# Antibody Fv variants against a Ferrovibrio DUF2849 domain-containing protein

Target sequence: MAKAPKLNSQPQIVTANDLRSGDTVYLTVTGGWTRRIAEAAVVANVEAGAALLAEAEAQAKQNIVVAPYLIPVDASVTPPKPIQYREVLRAEGPSTETRPAA

Starting Fv: VH: QVQLVQSGAEVKKPGASVKVSCKASGYTFTDDAINWMRQAPGQGLEWMGWIYPSSGVTTYADKFQGRVTFTLDTSISTAYMELSRLRSDDTAVYYCARGVYGRDVRYVFDIWGQGTLVTVSS VL: DVVMTQSPLSLPVTLGQPASISCRSSQSLVPSDGNNLLHWYLQKPGQSPQLLIYEASKRASGVPDRFSGSGSGTDFTLKISRVEAEDVGVYYCMQRLIFKYTFGQGTKLEIK

Predicted structure:
């Protein structure tokens, strides 16, 4: 049986939710946030992601984003594809739990 | 009165280490990063890296990776920079500075320490 | 790595005359939200550096309006409309990309 790949050794990006819109966003190399995963800053593993996450957490303290965290991605494809299915769904569009505007 | 106060001048031999302190007052120490710079005599400013006090996460400039270590004592609002395996070209004034994060003003060094001269001579 | 190139490196100026300092980045500094991540510092003789201009064009608190910054992308300019004796020192541009900082080489402004 092949071992499941360790998620911490995979390339990583930072995701969060925009405080105002609630949209899924990704941290860029400029320290900005984008809805397009293709523009996300990619690092080699969780250890290399520590600086990205610290930046995102500092911005969360300033109420720019909510709940930033690292996620593993397959960076061999373009755009990077999240390894975890939950994160694929987040990248593709709004949650079914979002209420429509009246 | 936001301040960063650094430790005094040091004289070292090549191969030794030096540890410079940077004590913060007048703001919440964990809100902003502490950045370290140096300036060799007659030369320009050079960024060495930062530490984020709330998490202890560090980033080092490539030139200093493997020789520099940033640490904290948050109970006394103090950051430390230690540089090892000193060479004569490490002679410089070393500065700490607050890196500001904010909605309107960000990614600037708004408050600087007074500088610490480190002299490395045989 | 982002390289910041300042010009000129030495700037002798007659009191009351204008001065202009150029800073060029090896990579564009404009993030997707349009903010410039380019800042200017002044280090007066014997002092620590102090913030002068942030985000290319915004004056820091207490900075006289004779100082102005402009530019975007890769090319930035600091101007002093009328140089005063207190403006002597070394001017540095600084950028921030990829969570790291880079200074230009510095421009030494002197009164001739």
């Amino acid at each position: 049986m092949a071992k499941a790949p360790k998620l911490n050794s995979q390339p990583q990006i930072v995701t969060a939710n925009d405080l105002r819109s609630g949209d899924t966003v990704y941290l860029t190399v400029t320290g900005g946030w984008t809805r397009r995963i293709a523009e996300a800053a990619v690092v080699a593993n969780v250890e290399a992601g520590a600086a990205l996450l610290a930046e995102a957490e500092a911005q969360a303290k300033q109420n720019i984003v909510v709940a930033p965290y690292l996620i593993p991605v397959d960076a061999s494809v373009t755009p990077p594809k999240p390894i975890q299915y939950r994160e694929v769904l987040r990248a593709e569009g709004p949650s079914t739990e979002t209420r429509p505007a009246a | 009165q936001v301040q960063l106060v650094q430790s005094g001048a040091e004289v070292k031999k090549p191969g030794a280490s030096v540890k410079v302190s940077c004590k913060a007052s007048g703001y919440t120490f964990t809100d902003d990063a502490i950045n370290w710079m140096r300036q060799a005599p007659g030369q320009g400013l050079e960024w060495m890296g930062w530490i984020y006090p709330s998490s202890g996460v560090t980033t080092y400039a490539d030139k200093f990776q493997g020789r520099v270590t940033f640490t904290l004592d948050t109970s006394i609002s103090t950051a430390y920079m230690e540089l090892s395996r000193l060479r004569s070209d490490d002679t410089a004034v070393y500065y700490c500075a607050r890196g500001v994060y904010g909605r309107d003003v960000r990614y600037v060094f708004d408050i600087w320490g007074q500088g610490t001269l480190v002299t490395v001579s045989s | 790595d982002v390289v910041m190139t300042q010009s000129p490196l030495s700037l002798p100026v007659t009191l009351g005359q204008p001065a202009s300092i150029s800073c060029r980045s090896s990579q564009s500094l404009v993030p997707s939200d349009g903010n410039n991540l380019l800042h200017w510092y002044l280090q007066k003789p014997g002092q620590s550096p102090q913030l002068l201009i942030y985000e290319a064009s915004k004056r820091a608190s207490g900075v006289p309006d004779r100082f102005s910054g402009s530019g975007s992308g890769t090319d930035f300019t600091l101007k002093i409309s009328r140089v005063e004796a207190e403006d002597v020192g070394v001017y540095y541009c600084m950028q921030r990309l990829i969570f790291k900082y880079t200074f230009g080489q510095g421009t030494k402004l002197e009164i001739k």

The site on this DUF2849 protein centres on a helix running through Ala50 to Gln62, where small alanines sit beside the polar Glu55, Gln59 and Lys61. It is flanked by the Val29–Thr30 loop and by loop residues Arg20, Asn63 and Ile64.

Binder residues carry VH or VL, and unprefixed residues belong to the target. Numbering is sequential along each chain. All structures and binding outcomes here are in silico predictions, not measurements. Each candidate is compared with the baseline, the best design up to that point.

## VH Tyr52Ile and VL Pro31Asp

VH Tyr52 in CDR-H2 rests against Ala58, and VL Pro31 in CDR-L1 against Thr30. The predicted effect of replacing both is detrimental. No reliable pose emerges, but losing two rings that cover the target may loosen the fit.

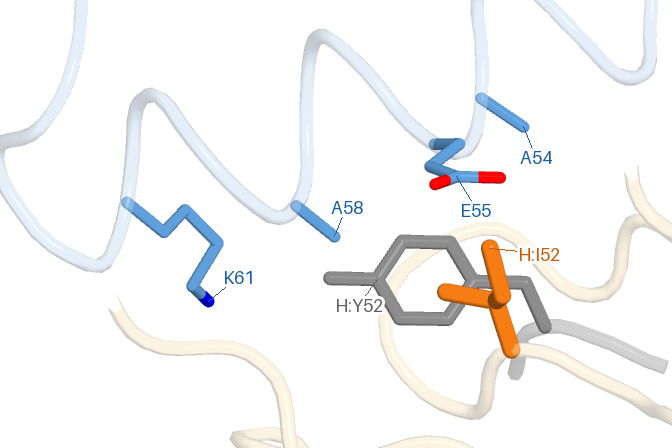
VH Tyr52Ile is shown near Ala54, Glu55, Ala58 and Lys61, with the old side chain gray, the new one orange and target residues blue. In every panel, a dashed line is a polar contact in that particular model; some don't hold up in repeat predictions, and the text doesn't count them.

## VH Tyr52Ile, VH Val105Phe and VL Pro31Asp

The same pair is joined by a substitution at VH Val105, a CDR-H3 residue with no stable target contact. This candidate shows a predicted affinity loss. Its placement is uncertain, and the added phenylalanine evidently does not rescue the pair.

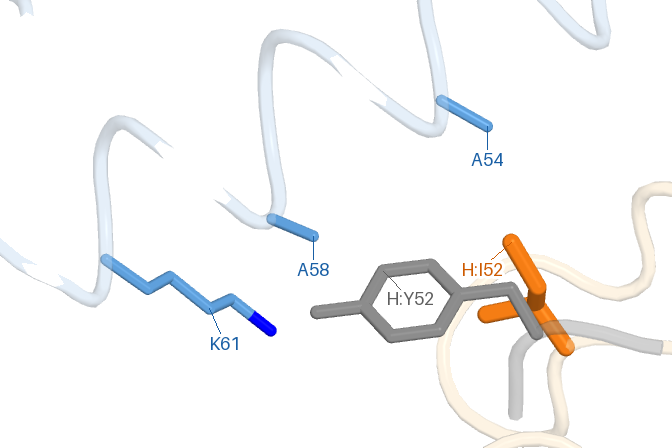
VH Tyr52Ile is shown with Ala54, Ala58 and Lys61.

## VH Tyr52Ser and VH Arg103Gly

VH Tyr52 covers Ala58, while VH Arg103 in CDR-H3 hydrogen-bonds to the Asn63 backbone near the like-charged Arg20. Shortening both probably impairs binding. With no dependable pose, lost packing and hydrogen bonding are only a plausible explanation.

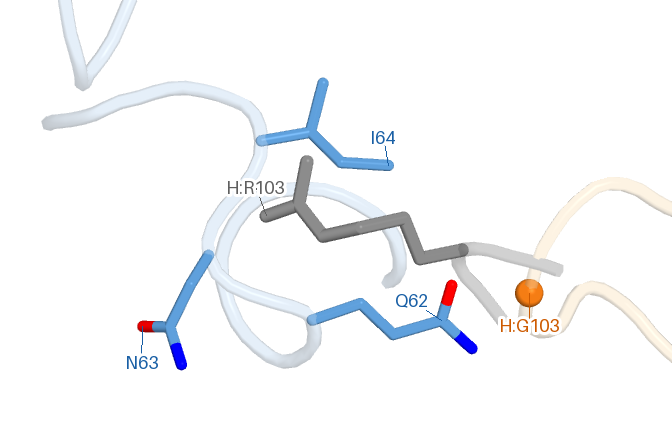
VH Arg103Gly is shown with Gln62, Asn63 and Ile64.

## VH Tyr101Leu

VH Tyr101 in CDR-H3 hydrogen-bonds to Glu55 and lies against Ala58. The binding outlook with leucine is likely positive, and this candidate becomes the baseline.

Leucine contacts Ala58 and Gln59. VH Tyr52 now touches and hydrogen-bonds to Glu55, while VH Thr30 loses its backbone bond to Lys61. In this background, a nonpolar side chain may suffice because another tyrosine satisfies the carboxylate.

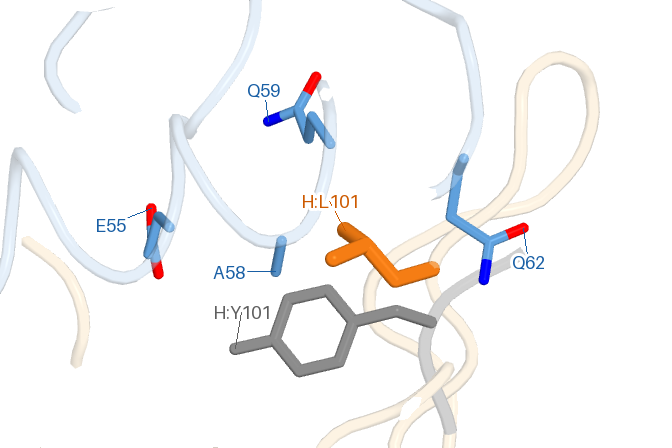
VH Tyr101Leu is shown with Glu55, Ala58, Gln59 and Gln62.

## VH Ser54Lys, VH Leu101Tyr and VL Pro31Asp

VH Ser54 in CDR-H2 has no consistent partner, VH Leu101 meets Ala58 and Gln59, and VL Pro31 meets Thr30. The computed effect of the three substitutions is unfavorable. No pose is trustworthy enough to assign a cause, although every candidate containing VL Asp31 has fallen behind.

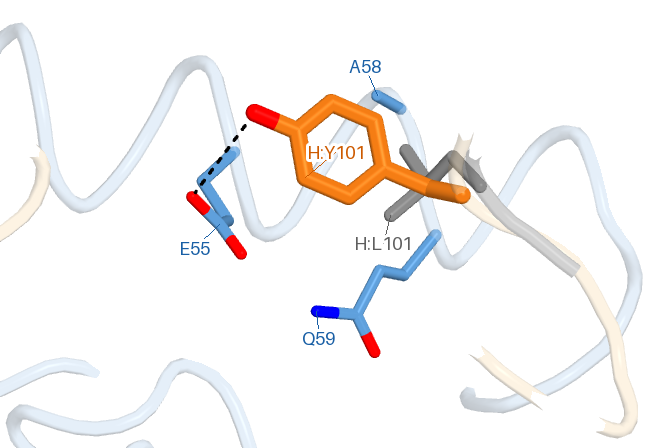
VH Leu101Tyr is shown with Glu55, Ala58 and Gln59.

## VL Leu37Gln and VL Arg96Lys

VL Leu37 in CDR-L1 touches Thr30. VL Arg96 in CDR-L3 hydrogen-bonds to the Thr30 backbone and forms a salt bridge with Glu55. The pair of substitutions gives a predicted affinity gain, and both are carried forward.

Glutamine keeps the Thr30 contact, and lysine keeps the salt bridge without the backbone bond. VH Ser54 gains contact with Lys61 and VL Phe99 with Ala51, while VH Tyr52 loses its Glu55 hydrogen bond and VH Val57 leaves Ala50. A polar amide and a slimmer cation may suit this partly polar patch, but neither is tested alone.

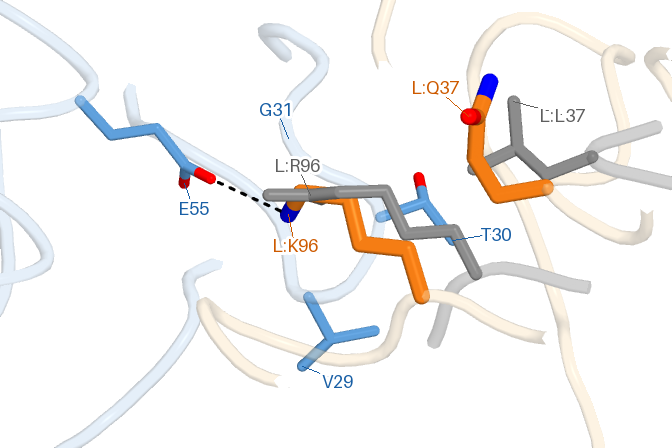
VL Arg96Lys and VL Leu37Gln are shown with Val29, Thr30, Gly31 and Glu55.

## VH Ser55Asn and VL Ser32Thr

VH Ser55 in CDR-H2 makes no lasting contact, and VL Ser32 in CDR-L1 grazes Thr34 and Glu39. These substitutions probably weaken binding.

Asparagine hydrogen-bonds to Glu57, threonine meets Thr28, and VH Arg103 bonds to the Gln62 backbone. However, VH Asp31 loses its backbone bond to Gln62, VH Ser54 leaves Lys61 and VH Leu101 leaves Gln59. The new contacts may come at the expense of seating on the helix.

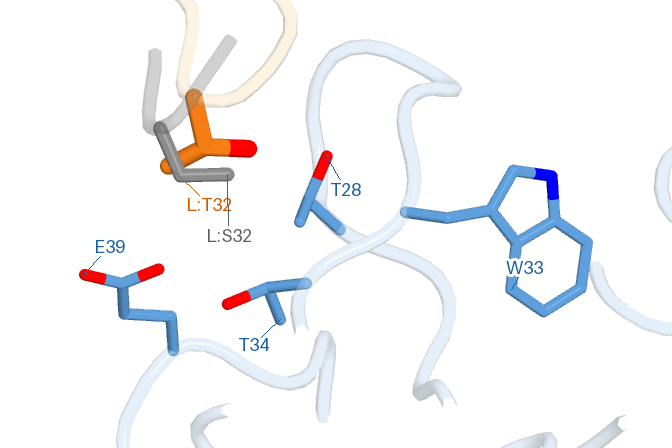
VL Ser32Thr is shown with Thr28, Trp33, Thr34 and Glu39.

## VH Arg106Pro and VL Lys96Arg

VH Arg106 in CDR-H3 hydrogen-bonds to Gln59, and VL Lys96 pairs with Glu55. The predicted outlook for this candidate is strongly negative. Its pose is unresolved. Proline cannot donate that hydrogen bond and may distort the loop, though its share of the loss is unknown.

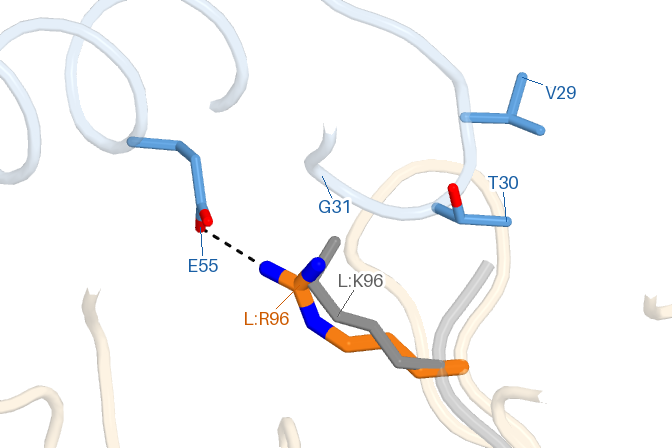
VL Lys96Arg is shown with Val29, Thr30, Gly31 and Glu55.

## VH Asp32Tyr, VH Leu101Tyr and VL Ile98Leu

VH Asp32 in CDR-H1 has no regular partner, and VH Leu101 contacts Ala58, Gln59 and Gln62. VL Ile98 in CDR-L3 touches Val29 and Leu52 and shares a backbone hydrogen bond with Val29. The predicted effect on binding is strongly favorable, and all three substitutions enter the baseline.

VH Tyr32 brushes Gln62, VH Tyr101 lies over Glu55 and Ala58, and VL Leu98 keeps both Val29 interactions but releases Leu52. Also lost are the VH Asp31 backbone bond to Gln62 and the packing of VH Tyr52 against Glu55 and VH Ser54 against Lys61.

These contacts do not explain so large a gain. Since leucine beats tyrosine at VH 101 when tested alone, either the other substitutions drive the result or the preference depends on context.

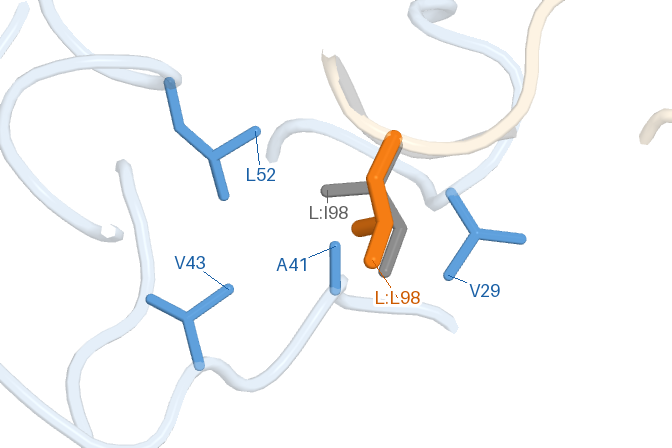
VL Ile98Leu is shown with Val29, Ala41, Val43 and Leu52.

## VL Leu97Tyr

VL Leu97 in CDR-L3 sits against Val29. Tyrosine gives predicted affinity parity, so leucine stays. The ring makes the same contact, suggesting that its extra bulk and hydroxyl find nothing more to engage.

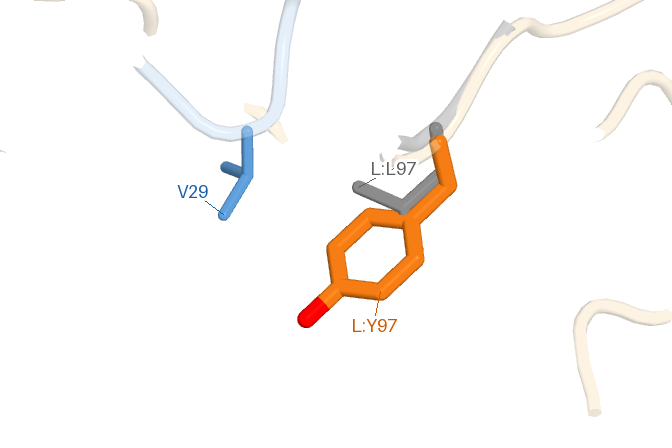
VL Leu97Tyr is shown with Val29.

## VH Trp50Arg, VH Arg103Gln and VL Phe99Lys

VH Trp50 in CDR-H2 covers Ala51, Ala54 and Glu55, and VL Phe99 in CDR-L3 covers Ala51 and Leu52. VH Arg103 lies against Arg20 and Ile64 and bonds to the Asn63 backbone. Replacing all three probably impairs binding severely.

No credible pose results. Putting charges where aromatic rings cover a largely nonpolar helix face is a likely cost, and the glutamine may add to it.

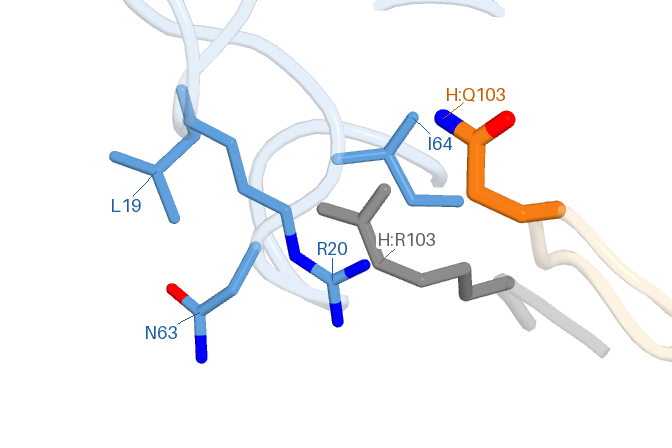
VH Arg103Gln is overlaid on the baseline's pose, with Leu19, Arg20, Asn63 and Ile64.

## VH Phe109Ile

VH Phe109 in CDR-H3 has no persistent contact with the target. The modelled binding outlook with isoleucine is sharply negative.

Isoleucine makes no stable contact either. Although VH Tyr32 settles against Gln62, VH Trp50 loses Glu55, VH Arg103 loses Ile64 and VH Arg106 loses its Gln59 bond. The phenylalanine probably supports the binding loops from within the Fv.

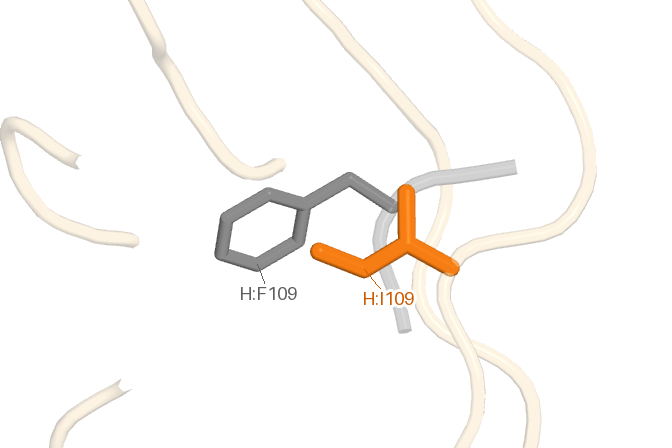
VH Phe109Ile is shown with no target residue near enough to draw.

## VH Tyr52Ile, VH Tyr107Gln and VL Ser32Trp

VH Tyr52 covers Ala54 and Ala58, and VL Ser32 hydrogen-bonds to Glu39. VH Tyr107 in CDR-H3 rests on Gly31 and hydrogen-bonds to its backbone and to Gln59. The candidate shows a large predicted affinity loss.

Isoleucine retains both alanine contacts, and tryptophan keeps the Glu39 bond while packing against Thr34 and Glu39. Glutamine only skims the target, and among other shifts VH Arg103 loses Asn63 and Ile64. Removing the tyrosine bridge between Gly31 and the helix is a plausible cause, though it is not isolated.

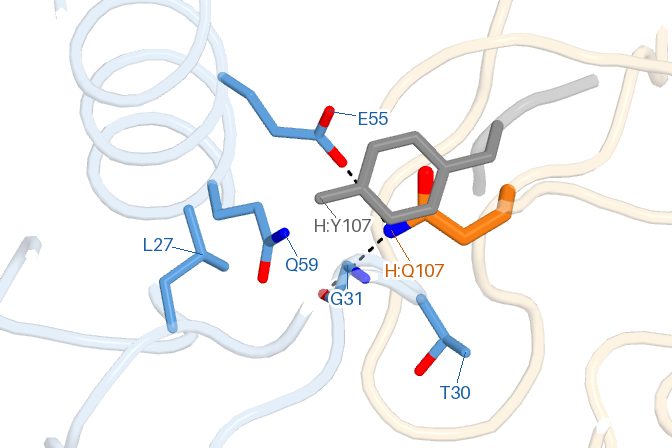
VH Tyr107Gln is shown with Leu27, Thr30, Gly31, Glu55 and Gln59.

## VL Asp33Thr and VL Lys96Arg

VL Asp33 in CDR-L1 lightly contacts Gly32 and Trp33, and VL Lys96 pairs with Glu55. The computed effect of changing both is strongly detrimental. Threonine remains peripheral, arginine keeps the salt bridge and VH Tyr107 gains contact with Glu55, so the contacts leave the loss unexplained.

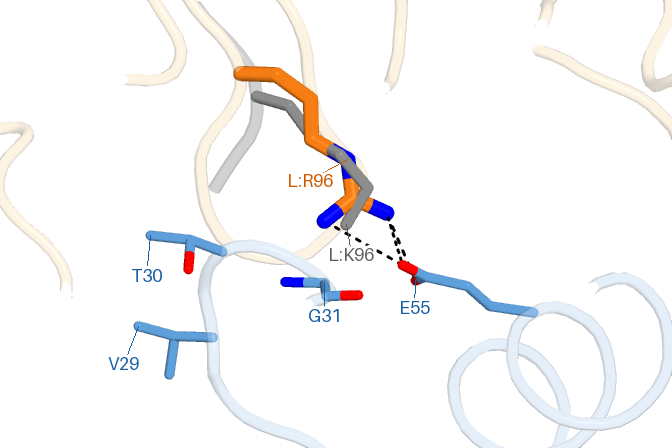
VL Lys96Arg is shown with Val29, Thr30, Gly31 and Glu55.

## VH Arg103Gly

VH Arg103 touches Ile64 and bonds to the Asn63 backbone, but also lies against the positive Arg20. Glycine probably weakens binding greatly.

Only a faint Ile64 contact remains at this position, while VH Tyr52 loses Ala54 and VH Tyr107 gains Glu55. The arginine's packing and hydrogen bond appear to outweigh any repulsion.

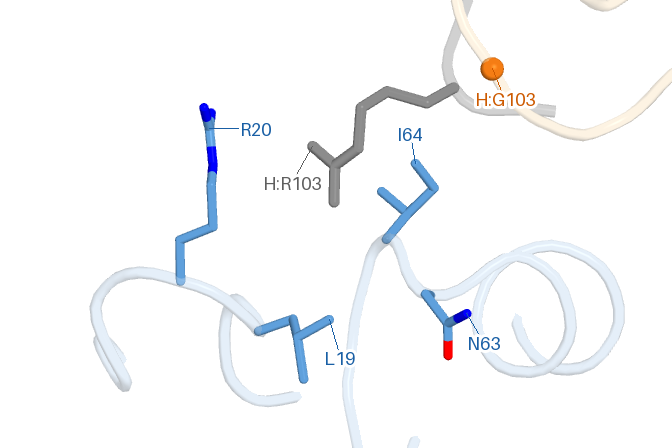
VH Arg103Gly is shown with Leu19, Arg20, Asn63 and Ile64.

## VH Arg103Met

A long, neutral side chain now replaces the same arginine beside Arg20, Asn63 and Ile64. The predicted outlook is strongly negative.

Methionine merely grazes Arg20 and Ile64, and VH Tyr107 loses its Gly31 hydrogen bond. Length alone seems insufficient without a donor for the Asn63 backbone.

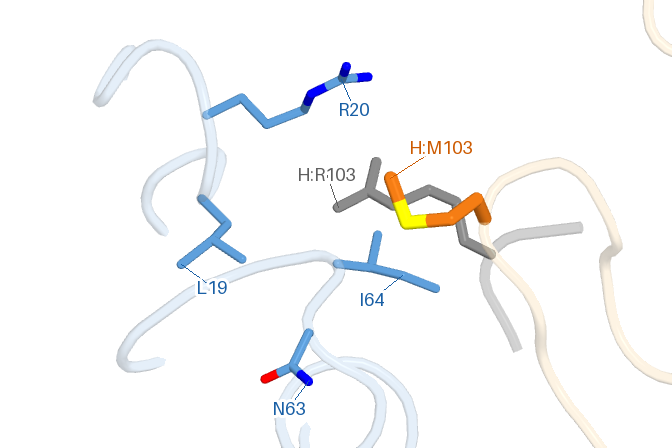
VH Arg103Met is shown with Leu19, Arg20, Asn63 and Ile64.

## The final design and what the target favors

The best design carries VH Asp32Tyr, VL Leu37Gln, VL Arg96Lys and VL Ile98Leu, with VH 101 back at tyrosine. Its predicted binding is far better than the start's, and its interface is modelled with confidence.

Final Fv: VH: QVQLVQSGAEVKKPGASVKVSCKASGYTFTDYAINWMRQAPGQGLEWMGWIYPSSGVTTYADKFQGRVTFTLDTSISTAYMELSRLRSDDTAVYYCARGVYGRDVRYVFDIWGQGTLVTVSS VL: DVVMTQSPLSLPVTLGQPASISCRSSQSLVPSDGNNQLHWYLQKPGQSPQLLIYEASKRASGVPDRFSGSGSGTDFTLKISRVEAEDVGVYYCMQKLLFKYTFGQGTKLEIK

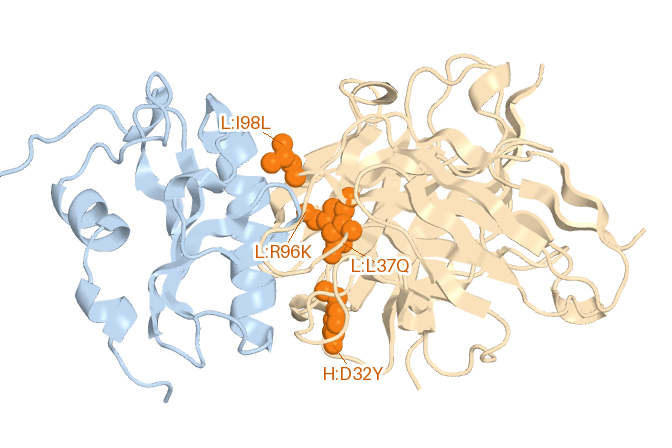
The final complex is shown with the target pale blue, the binder pale orange and side chains that differ from the start as orange spheres.

The predictions favor aromatic cover for the alanine-rich helix, supplied by VH Trp50, VH Tyr52 and VL Phe99, with tyrosine or leucine at VH 101 depending on context. Polar partners surround this patch: VH Asp31 for Lys61, VH Arg106 and VH Tyr107 for Gln59, and VL Lys96 for Glu55. Lysine looks preferable to arginine there, although that exchange never occurs alone. At Val29, the favored arrangement combines a backbone hydrogen bond from VL Leu98 with nonpolar packing, for which leucine and tyrosine serve about equally at VL 97.

Single substitutions give the clearest support for keeping VH Arg103, a long hydrogen-bond donor, and VH Phe109, an apparent aromatic support for the loops. The predictions argue against removing that arginine merely because Arg20 is close. Less directly, they disfavor charges in place of the helix-facing rings, aspartate at VL 31, proline at VH 106 and glutamine at VH 107.